# Exploring a minibinder for a Roadblock/LAMTOR2 domain

The target is a bacterial Roadblock/LAMTOR2 domain-containing protein.

Target sequence: MEKIQQILKNLSQELPGYVAGAIVEGEEGLTVVEERKVPDIDVQISAAYSVESLKFQERIVSSLNSSDKPKFILSISNNYLIITQPINNSNFYLHIITNREKSSLGIIIALLSRYEQILNKAISDWVL

Starting binder: NKEIEEAIKIVKRIHDVLEEILRILEKMEDSDEVEEIKEETLELKYDAVLLAMKLRKLERALQ

Co-folded model of the target and the binder:
């Protein structure tokens, strides 16, 4: 568990505009770890809703091609870019909130792609 | 199975309480005692997540 928390902390330090993030168990919506740079943000609530949204997206994609799966959900608000992404080969999700003015979607996607691989290994070691 | 589903609900309630405890601890002044309680509360939260996962796996195996 210390490794998973440290990986999320490293991501928080590397991602420009990082506001808050969490790793969530997807079946029950339970937050495993969180890292907030802005302490008033309730990342547990946003992550839970975002995981449910991704599950609906899974239904849509599956209806088009039963073996297909969504890559992530991006939510854009006036102030935030919010990414929720499955961690492959697991039932866990990475949920990240960033400040829209200080962040770049291209950088977010590139960093999350790299961190997904690192997180997948760490989660597998913890659960197994 | 109705008993397993009820057990999962209990674990989720425990997880929510542990999250609230962590929020309270976050607001307290740092000390060795506060940090120790925080670490133990985190370990319980991680165990609650694993327990919920194991209960769901058991439910599927019984279907």
């Amino acid at each position: 568990m210390e490794k998973i928390q440290q990986i999320l902390k490293n991501l928080s330090q590397e991602l420009p505009g990082y506001v808050a993030g969490a790793i969530v168990e997807g079946e029950e919506g339970l937050t495993v770890v969180e890292e907030r740079k802005v302490p008033d943000i309730d990342v547990q609530i946003s992550a839970a809703y975002s995981v449910e949204s991704l599950k609906f997206q899974e239904r849509i994609v599956s209806s088009l091609n039963s073996s297909d799966k969504p890559k992530f959900i991006l939510s854009i608000s006036n102030n935030y870019l919010i990414i929720t992404q499955p961690i492959n080969n697991s039932n866990f999700y990475l949920h990240i909130i960033t400040n829209r003015e200080k962040s770049s979607l291209g950088i977010i996607i590139a960093l999350l792609s790299r961190y997904e691989q690192i997180l997948n290994k760490a989660i597998s070691d913890w659960v197994l | 199975n109705k008993e397993i589903e009820e057990a999962i609900k209990i674990v989720k309630r425990i997880h929510d309480v542990l999250e609230e405890i962590l929020r309270i601890l976050e607001k307290m002044e740092d000390s060795d005692e506060v940090e120790e309680i925080k670490e133990e509360t985190l370990e319980l939260k991680y165990d609650a997540v694993l327990l919920a996962m194991k209960l769901r796996k058991l439910e599927r195996a019984l279907q």

All structures and effects of sequence changes here come from computational prediction, not measurement.

## 1. A52Y + R56H

On the binder's second helix, Ala52 grazes target Glu28 and Leu30, while Arg56 touches Glu27 and forms a salt bridge with Glu28. What is the verdict on A52Y + R56H?

Predicted to be very detrimental. No reliable complex emerges, perhaps because tyrosine crowds the site or histidine weakens the charge pairing. The starting design remains the parent, the best so far.

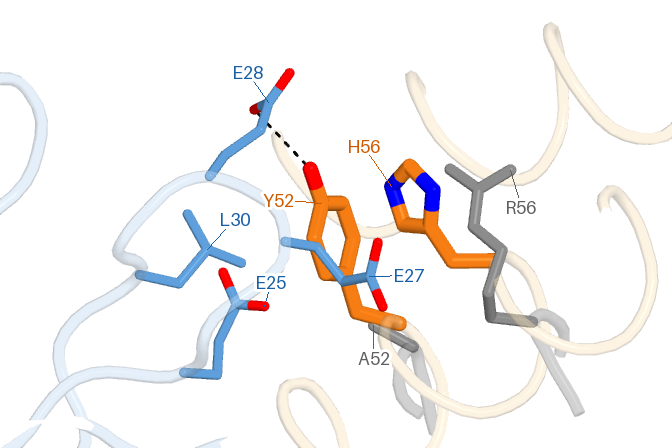
A52Y + R56H near target Glu27, Glu28 and Leu30, with old side chains gray, new ones orange and target residues blue. Each close-up shows one of several predicted models, with close polar atoms joined by dashes; the description keeps to bonds found in a majority of the models.

## 2. K12M + K45I

Binder Lys12, on the first helix, pairs with target Glu28 and touches Leu30; binder Lys45 hydrogen-bonds to target Val32's backbone. Tighter or looser after K12M + K45I?

Much looser, by prediction, with no dependable pose. Losing the charge facing Glu28 is a plausible cause, though neither replacement is isolated.

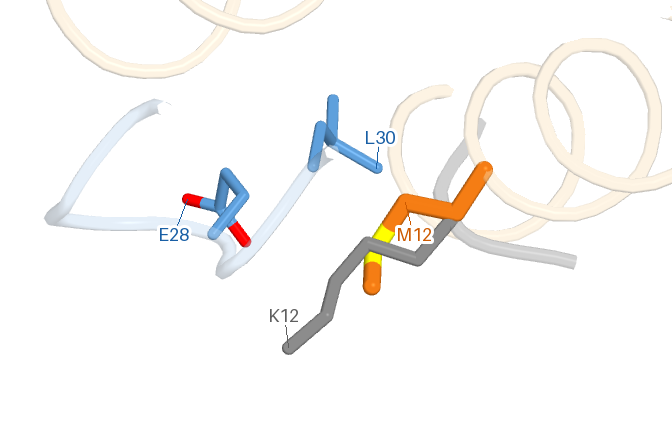
K12M beside target Glu28 and Leu30.

## 3. H15L + K45H + Y46F + M53I

Binder His15 and Lys45 hydrogen-bond to the target backbone at Thr31 and Val32. Binder Tyr46 contacts target Met1, Val32, Val33 and Trp126, and binder Met53 meets target Glu25, Phe92 and Val127. Would ordering this candidate give me a better binder?

No, a much worse one is predicted. Its placement is too uncertain to single out a cause.

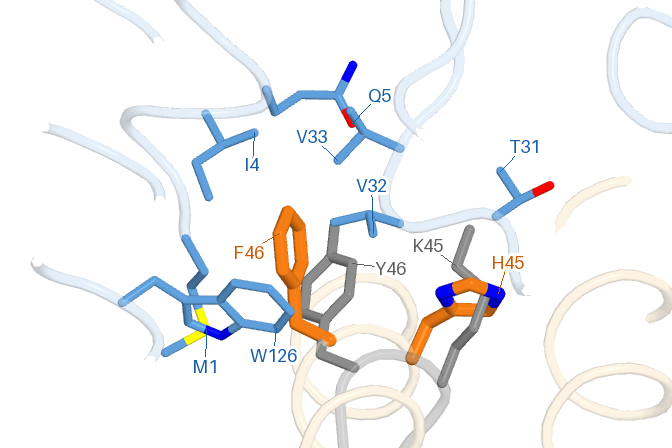
Y46F + K45H near target Thr31, Val32, Val33 and Trp126.

## 4. Y46F + M53E + R60A

Binder Tyr46 and Met53 cover target Trp126 and Phe92 respectively, and binder Arg60 pairs with target Glu27. Is this candidate likely to strengthen, weaken or preserve binding?

It weakens it greatly, by this estimate, leaving no credible pose. Adding negative charge near target Glu25 while removing Glu27's partner may suit this acidic patch poorly.

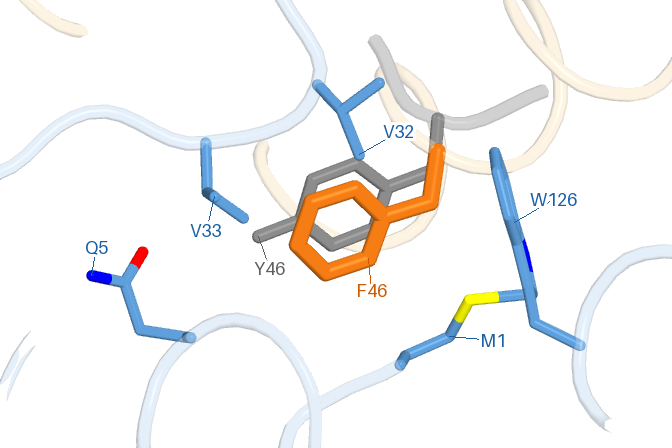
Y46F near target Val32, Val33 and Trp126.

## 5. I10R + E19Q + E20A + L42Q

Binder Glu19 touches target Gln44 and lies near the like-charged Glu34. The binder's Ile10, Glu20 and Leu42 make no lasting contact. Does binding go up, go down or stay flat?

Sharply up, in the prediction, and this becomes the parent. Binder Gln19 hydrogen-bonds to target Glu34, and binder Gln42 to target Val32's backbone; the other replacements stay out of contact. Trading repulsion for hydrogen bonds probably helps.

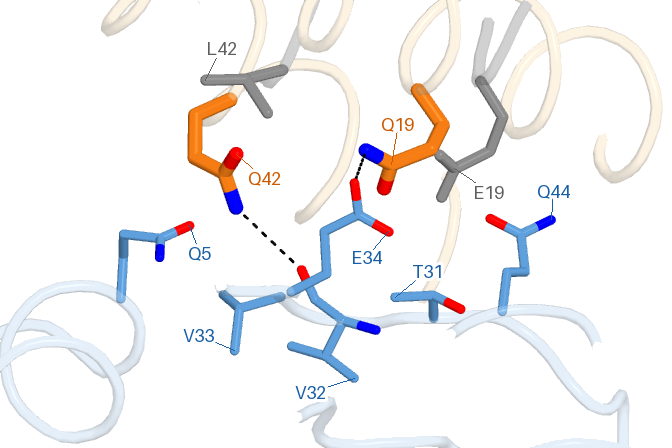
E19Q + L42Q near target Val32, Glu34 and Gln44.

## 6. Q19E + E26M + R56Q

Binder Gln19 bonds to target Glu34, while binder Glu26 and Arg56 form salt bridges with target Arg36 and Glu28. True or false: this candidate would cost binding.

True, a large loss is predicted. Both bridges vanish, and binder Glu19 faces target Glu34 again. Its new hydrogen bond to target Gln44 apparently cannot offset the poorer charge match.

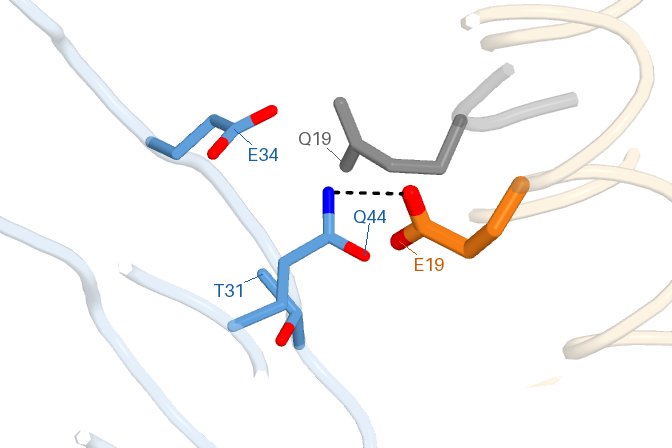
Q19E near target Thr31, Glu34 and Gln44.

## 7. K45L + Y46S

Binder Lys45 bonds to target Val32's backbone, and binder Tyr46 lies against target Val32, Val33 and Trp126. What is the verdict on K45L + Y46S?

Detrimental, as modelled. Binder Leu45 touches target Val32. Binder Ser46 reaches target Met1 and hydrogen-bonds to Trp126 but loses the valines, suggesting that it is too small to stand in for the ring.

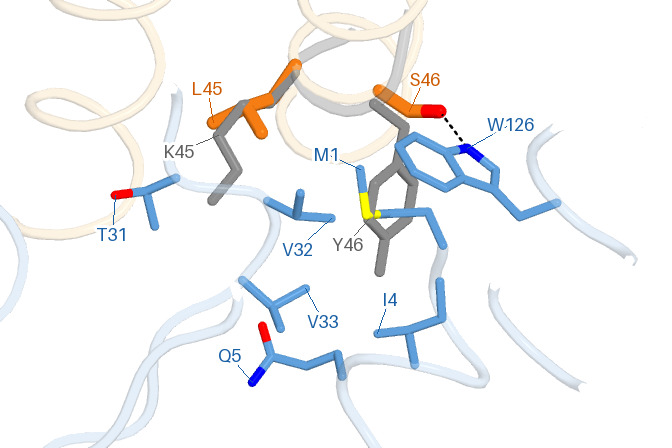
Y46S + K45L near target Met1, Val32, Val33 and Trp126.

## 8. K9Q + H15V + L22K

Binder His15 touches target Leu30 and Thr31, bonding to the latter's backbone. The binder's Lys9 and Leu22 have no regular partners. Tighter or looser?

Tighter, by prediction, giving a new parent. Binder Val15 keeps the Leu30 contact, Lys22 hydrogen-bonds to target Gln5, and Gln9 stays free. Binder Lys45 now bonds to target Thr31's backbone, and binder Tyr46 reaches target Ile4. These gains may outweigh the histidine's lost bond.

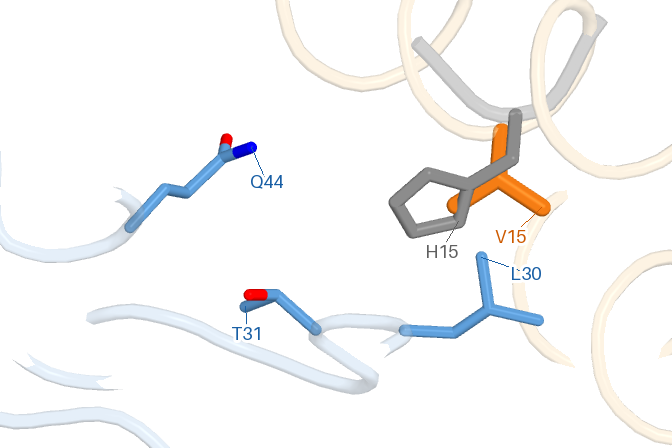
H15V near target Leu30, Thr31 and Gln44.

## 9. I37K + K45I

Binder Ile37 makes no sustained contact, while binder Lys45 bonds to the backbone of target Thr31 and Val32. Would ordering I37K + K45I give me a better binder?

Yes, a better one is predicted, and it becomes the parent. Binder Lys37 stays free, Ile45 rests against target Val32, and binder Gln19 shifts from target Glu34 to Thr31's backbone. Nonpolar contact plausibly suits Val32. K45I was also in candidate 2, which casts more suspicion on K12M, although the parents differ.

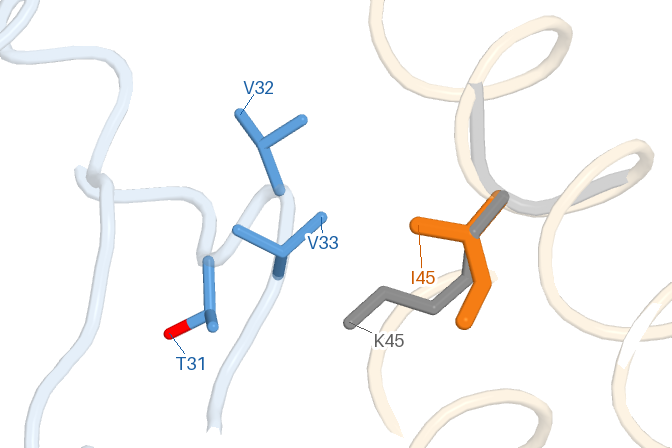
K45I beside target Thr31, Val32 and Val33.

## 10. K12D + Q42V + Y46N

Binder Lys12 grips target Glu28, and binder Gln42 bonds to target Val32's backbone. Binder Tyr46 sits among target Ile4, Val32, Val33 and Trp126, bonding to Gln5's backbone. Is binding likely to strengthen, weaken or hold?

It weakens greatly, by this estimate, with no trustworthy pose. Aspartate could repel Glu28, valine lacks a hydrogen-bonding side chain, and asparagine offers little nonpolar surface.

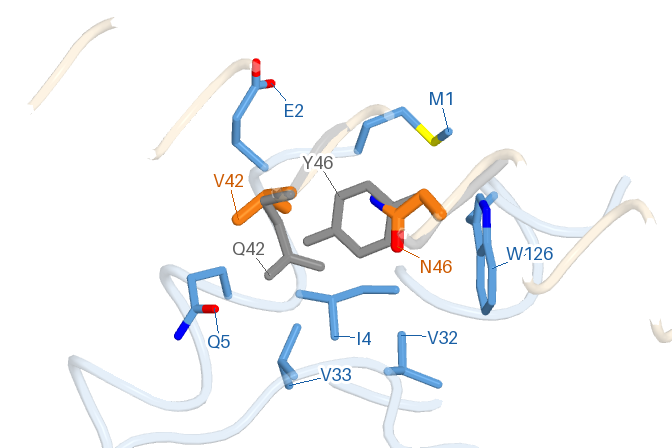
Y46N + Q42V laid onto the parent's pose, near target Gln5, Val32 and Trp126.

## 11. K22Q + E26N

Binder Lys22 bonds to target Gln5; binder Glu26 pairs with target Arg36, though Glu34 is close. Up, down or flat?

Down, the prediction says. Neither new residue holds a contact, and binder Arg23 loses its salt bridge to target Asp42. The shorter, neutral side chains seem to loosen this polar network.

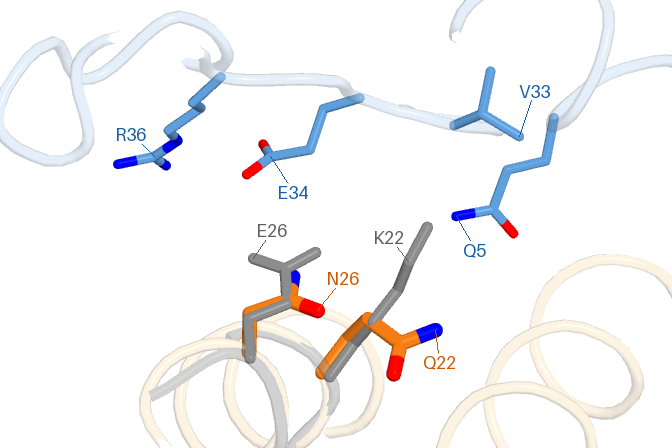
K22Q + E26N near target Gln5, Glu34 and Arg36.

## 12. K12Q + E26D + V49P + A52E

Binder Lys12 and Glu26 pair with target Glu28 and Arg36. Binder Val49 touches target Glu25, Leu30 and Trp126, and binder Ala52 brushes target Leu30. True or false: this candidate gives up binding.

True, the predicted loss is large, and no convincing complex forms. Proline may disrupt the second helix, while the charge changes probably disfavor the target's acidic loop.

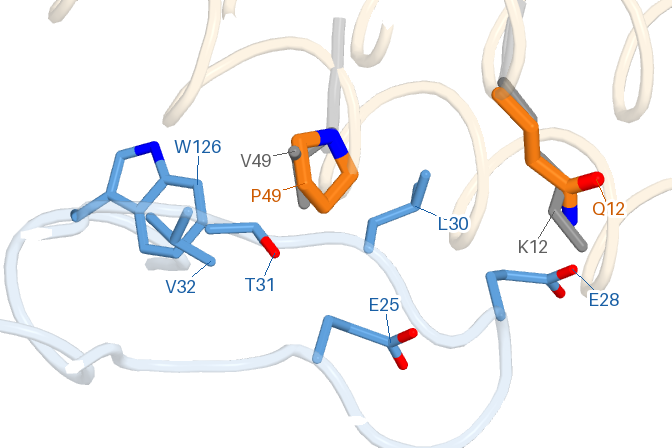
V49P + K12Q laid onto the parent's pose, near target Glu28, Leu30 and Trp126.

## 13. K12R + K22Q + R23E + Y46D

Binder Lys12 holds target Glu28, and binder Lys22 holds target Gln5. Binder Arg23 bridges target Glu34 and Asp42, and binder Tyr46 covers the patch around target Trp126. The verdict?

Strongly detrimental, as computed, with the pose unresolved. Likely liabilities are a charge reversal facing acids and an aspartate on a nonpolar surface. The conservative K12R cannot be judged separately.

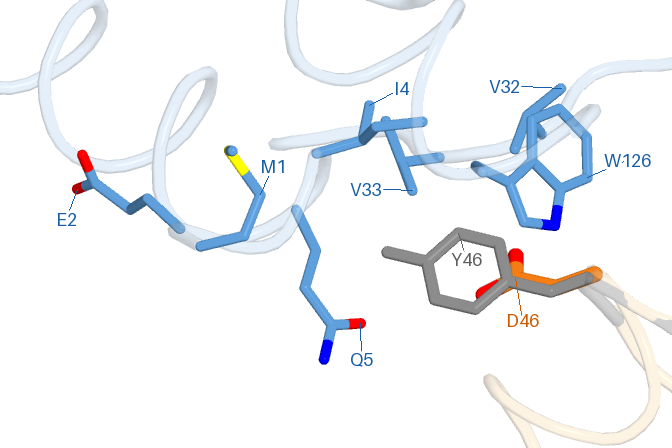
Y46D near target Ile4, Val32, Val33 and Trp126.

## 14. V15A + R23F + R60T

Binder Val15 touches target Leu30. Binder Arg23 pairs with target Glu34 and Asp42, and binder Arg60 with target Glu27. Tighter or looser?

Far looser, by prediction. Binder Ala15 only skims Leu30, Phe23 leans on target Arg36, and Thr60 has no partner. Binder Glu26 also releases Arg36. The lost salt bridges probably explain much of the drop.

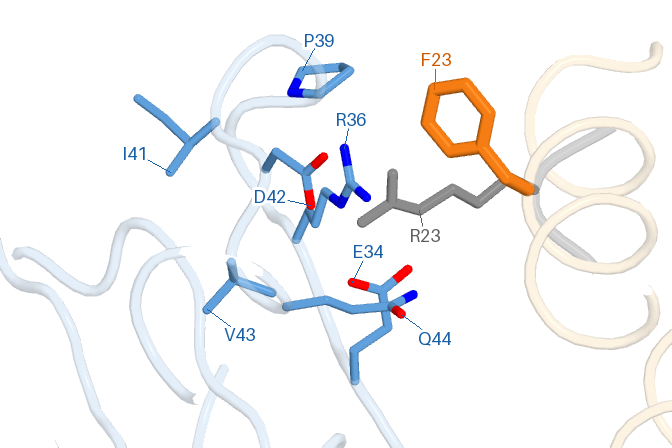
R23F near target Glu34, Arg36 and Asp42.

## 15. V15W + K22V + E43W + M53W

Binder Val15 meets target Leu30, binder Lys22 bonds to target Gln5, and binder Met53 touches target Glu25 and Phe92. Binder Glu43 is unengaged. Would ordering this give me a better binder?

No, the predicted binder is much worse. Binder Trp15 adds contact with target Thr31 and Gln44, Trp43 with Met1, and Trp53 with Val127. However, the Gln5 bond disappears, as does binder Lys12's bond to target Glu28's backbone. Bulk may disturb the fit, but the contacts do not clearly explain so large a loss.

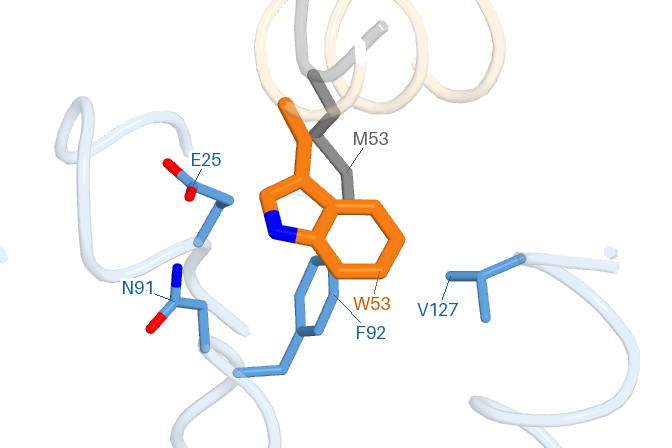
M53W near target Glu25, Phe92 and Val127.

## 16. Q19E + E26K + R56Q

Binder Gln19 bonds to target Thr31's backbone, while binder Glu26 and Arg56 pair with target Arg36 and Glu28. Is this likely to strengthen, weaken or preserve binding?

It weakens it substantially, by this estimate. Binder Lys26 finds target Glu35, but both original bridges go, and binder Glu19 sits near target Glu34. As in candidate 6, mismatched charge is the likely problem.

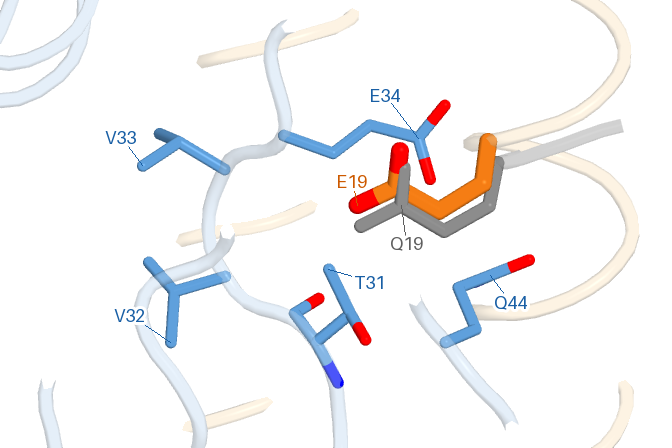
Q19E near target Thr31, Glu34 and Gln44.

## 17. Q42L + Y46R

Binder Gln42 bonds to target Val32's backbone, and binder Tyr46 spans target Ile4, Val32, Val33 and Trp126. Up, down or flat?

Steeply down, as modelled. Binder Leu42 touches target Gln5, while Arg46 contacts target Trp126 and bonds to its backbone. Binder positions 42, 45 and 46 all lose target Val32, suggesting a weaker hold on that strand.

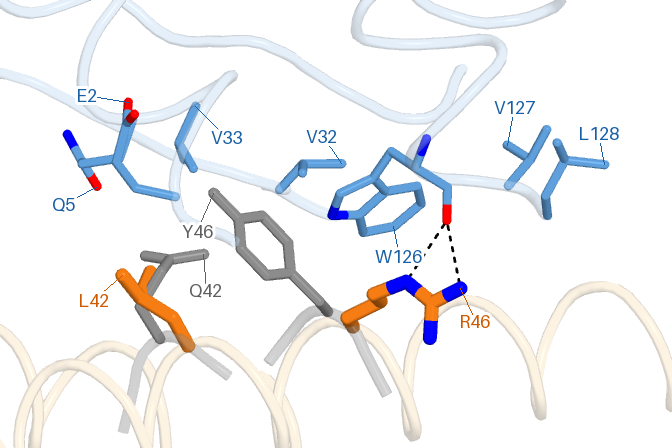
Q42L + Y46R near target Gln5, Val32 and Trp126.

## 18. D16A + R60K

Binder Asp16 has no consistent partner, and binder Arg60 pairs with target Glu27. True or false: D16A + R60K would cost binding.

False; a gain is predicted, and both replacements are kept. Binder Lys60 preserves the bridge and Ala16 stays free, so contacts do not explain the gain. Alanine might steady the helix or reduce repulsion from the acidic target.

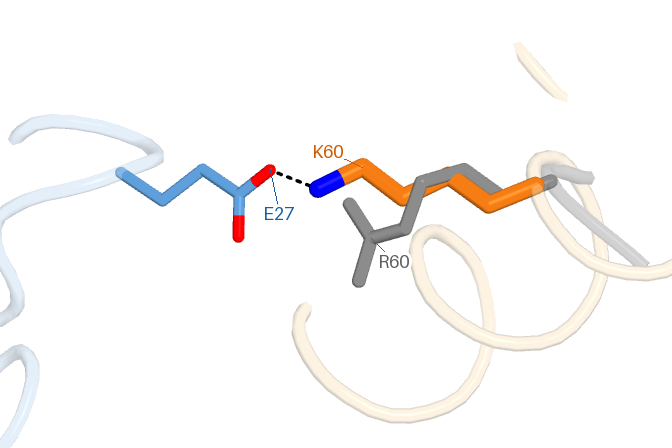
R60K beside target Glu27.

## What does this target want from a binder?

Candidate 18 is the best overall, with a confidently modelled interface and far better predicted binding than the start. It carries K9Q + I10R + H15V + D16A + E19Q + E20A + L22K + I37K + L42Q + K45I + R60K.

Final binder: NKEIEEAIQRVKRIVAVLQAIKRILEKMEDSDEVEEKKEETQELIYDAVLLAMKLRKLEKALQ

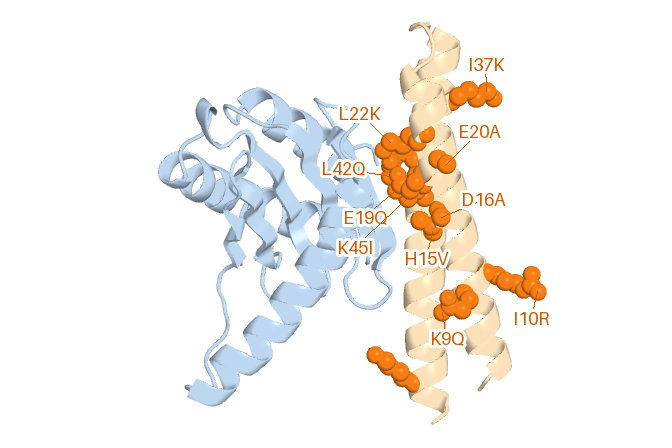
The final complex, with the target pale blue, the binder pale orange and side chains that differ from the start as orange spheres.

The predictions favor a largely nonpolar center. Binder Val15, Ile45, Val49, Leu50 and Met53 cover target Leu30, Val32, Phe92, Trp126 and Val127. Binder Tyr46 adds both a ring and a backbone hydrogen bond, and every candidate replacing it fares worse.

Around this center, they favor matched charges: positive binder residues at 12, 56 and 60 for target Glu28 and Glu27, binder Arg23 for target Glu34 and Asp42, and binder Glu26 for target Arg36. Neutral glutamines at binder positions 19 and 42 bond to the target's strand backbone, and binder Lys22 reaches target Gln5.

They disfavor acids at binder positions 12, 19 and 23, broken salt bridges, proline within the helix and crowding the interface with tryptophans. Because every candidate combines replacements, these preferences remain inferences about individual positions.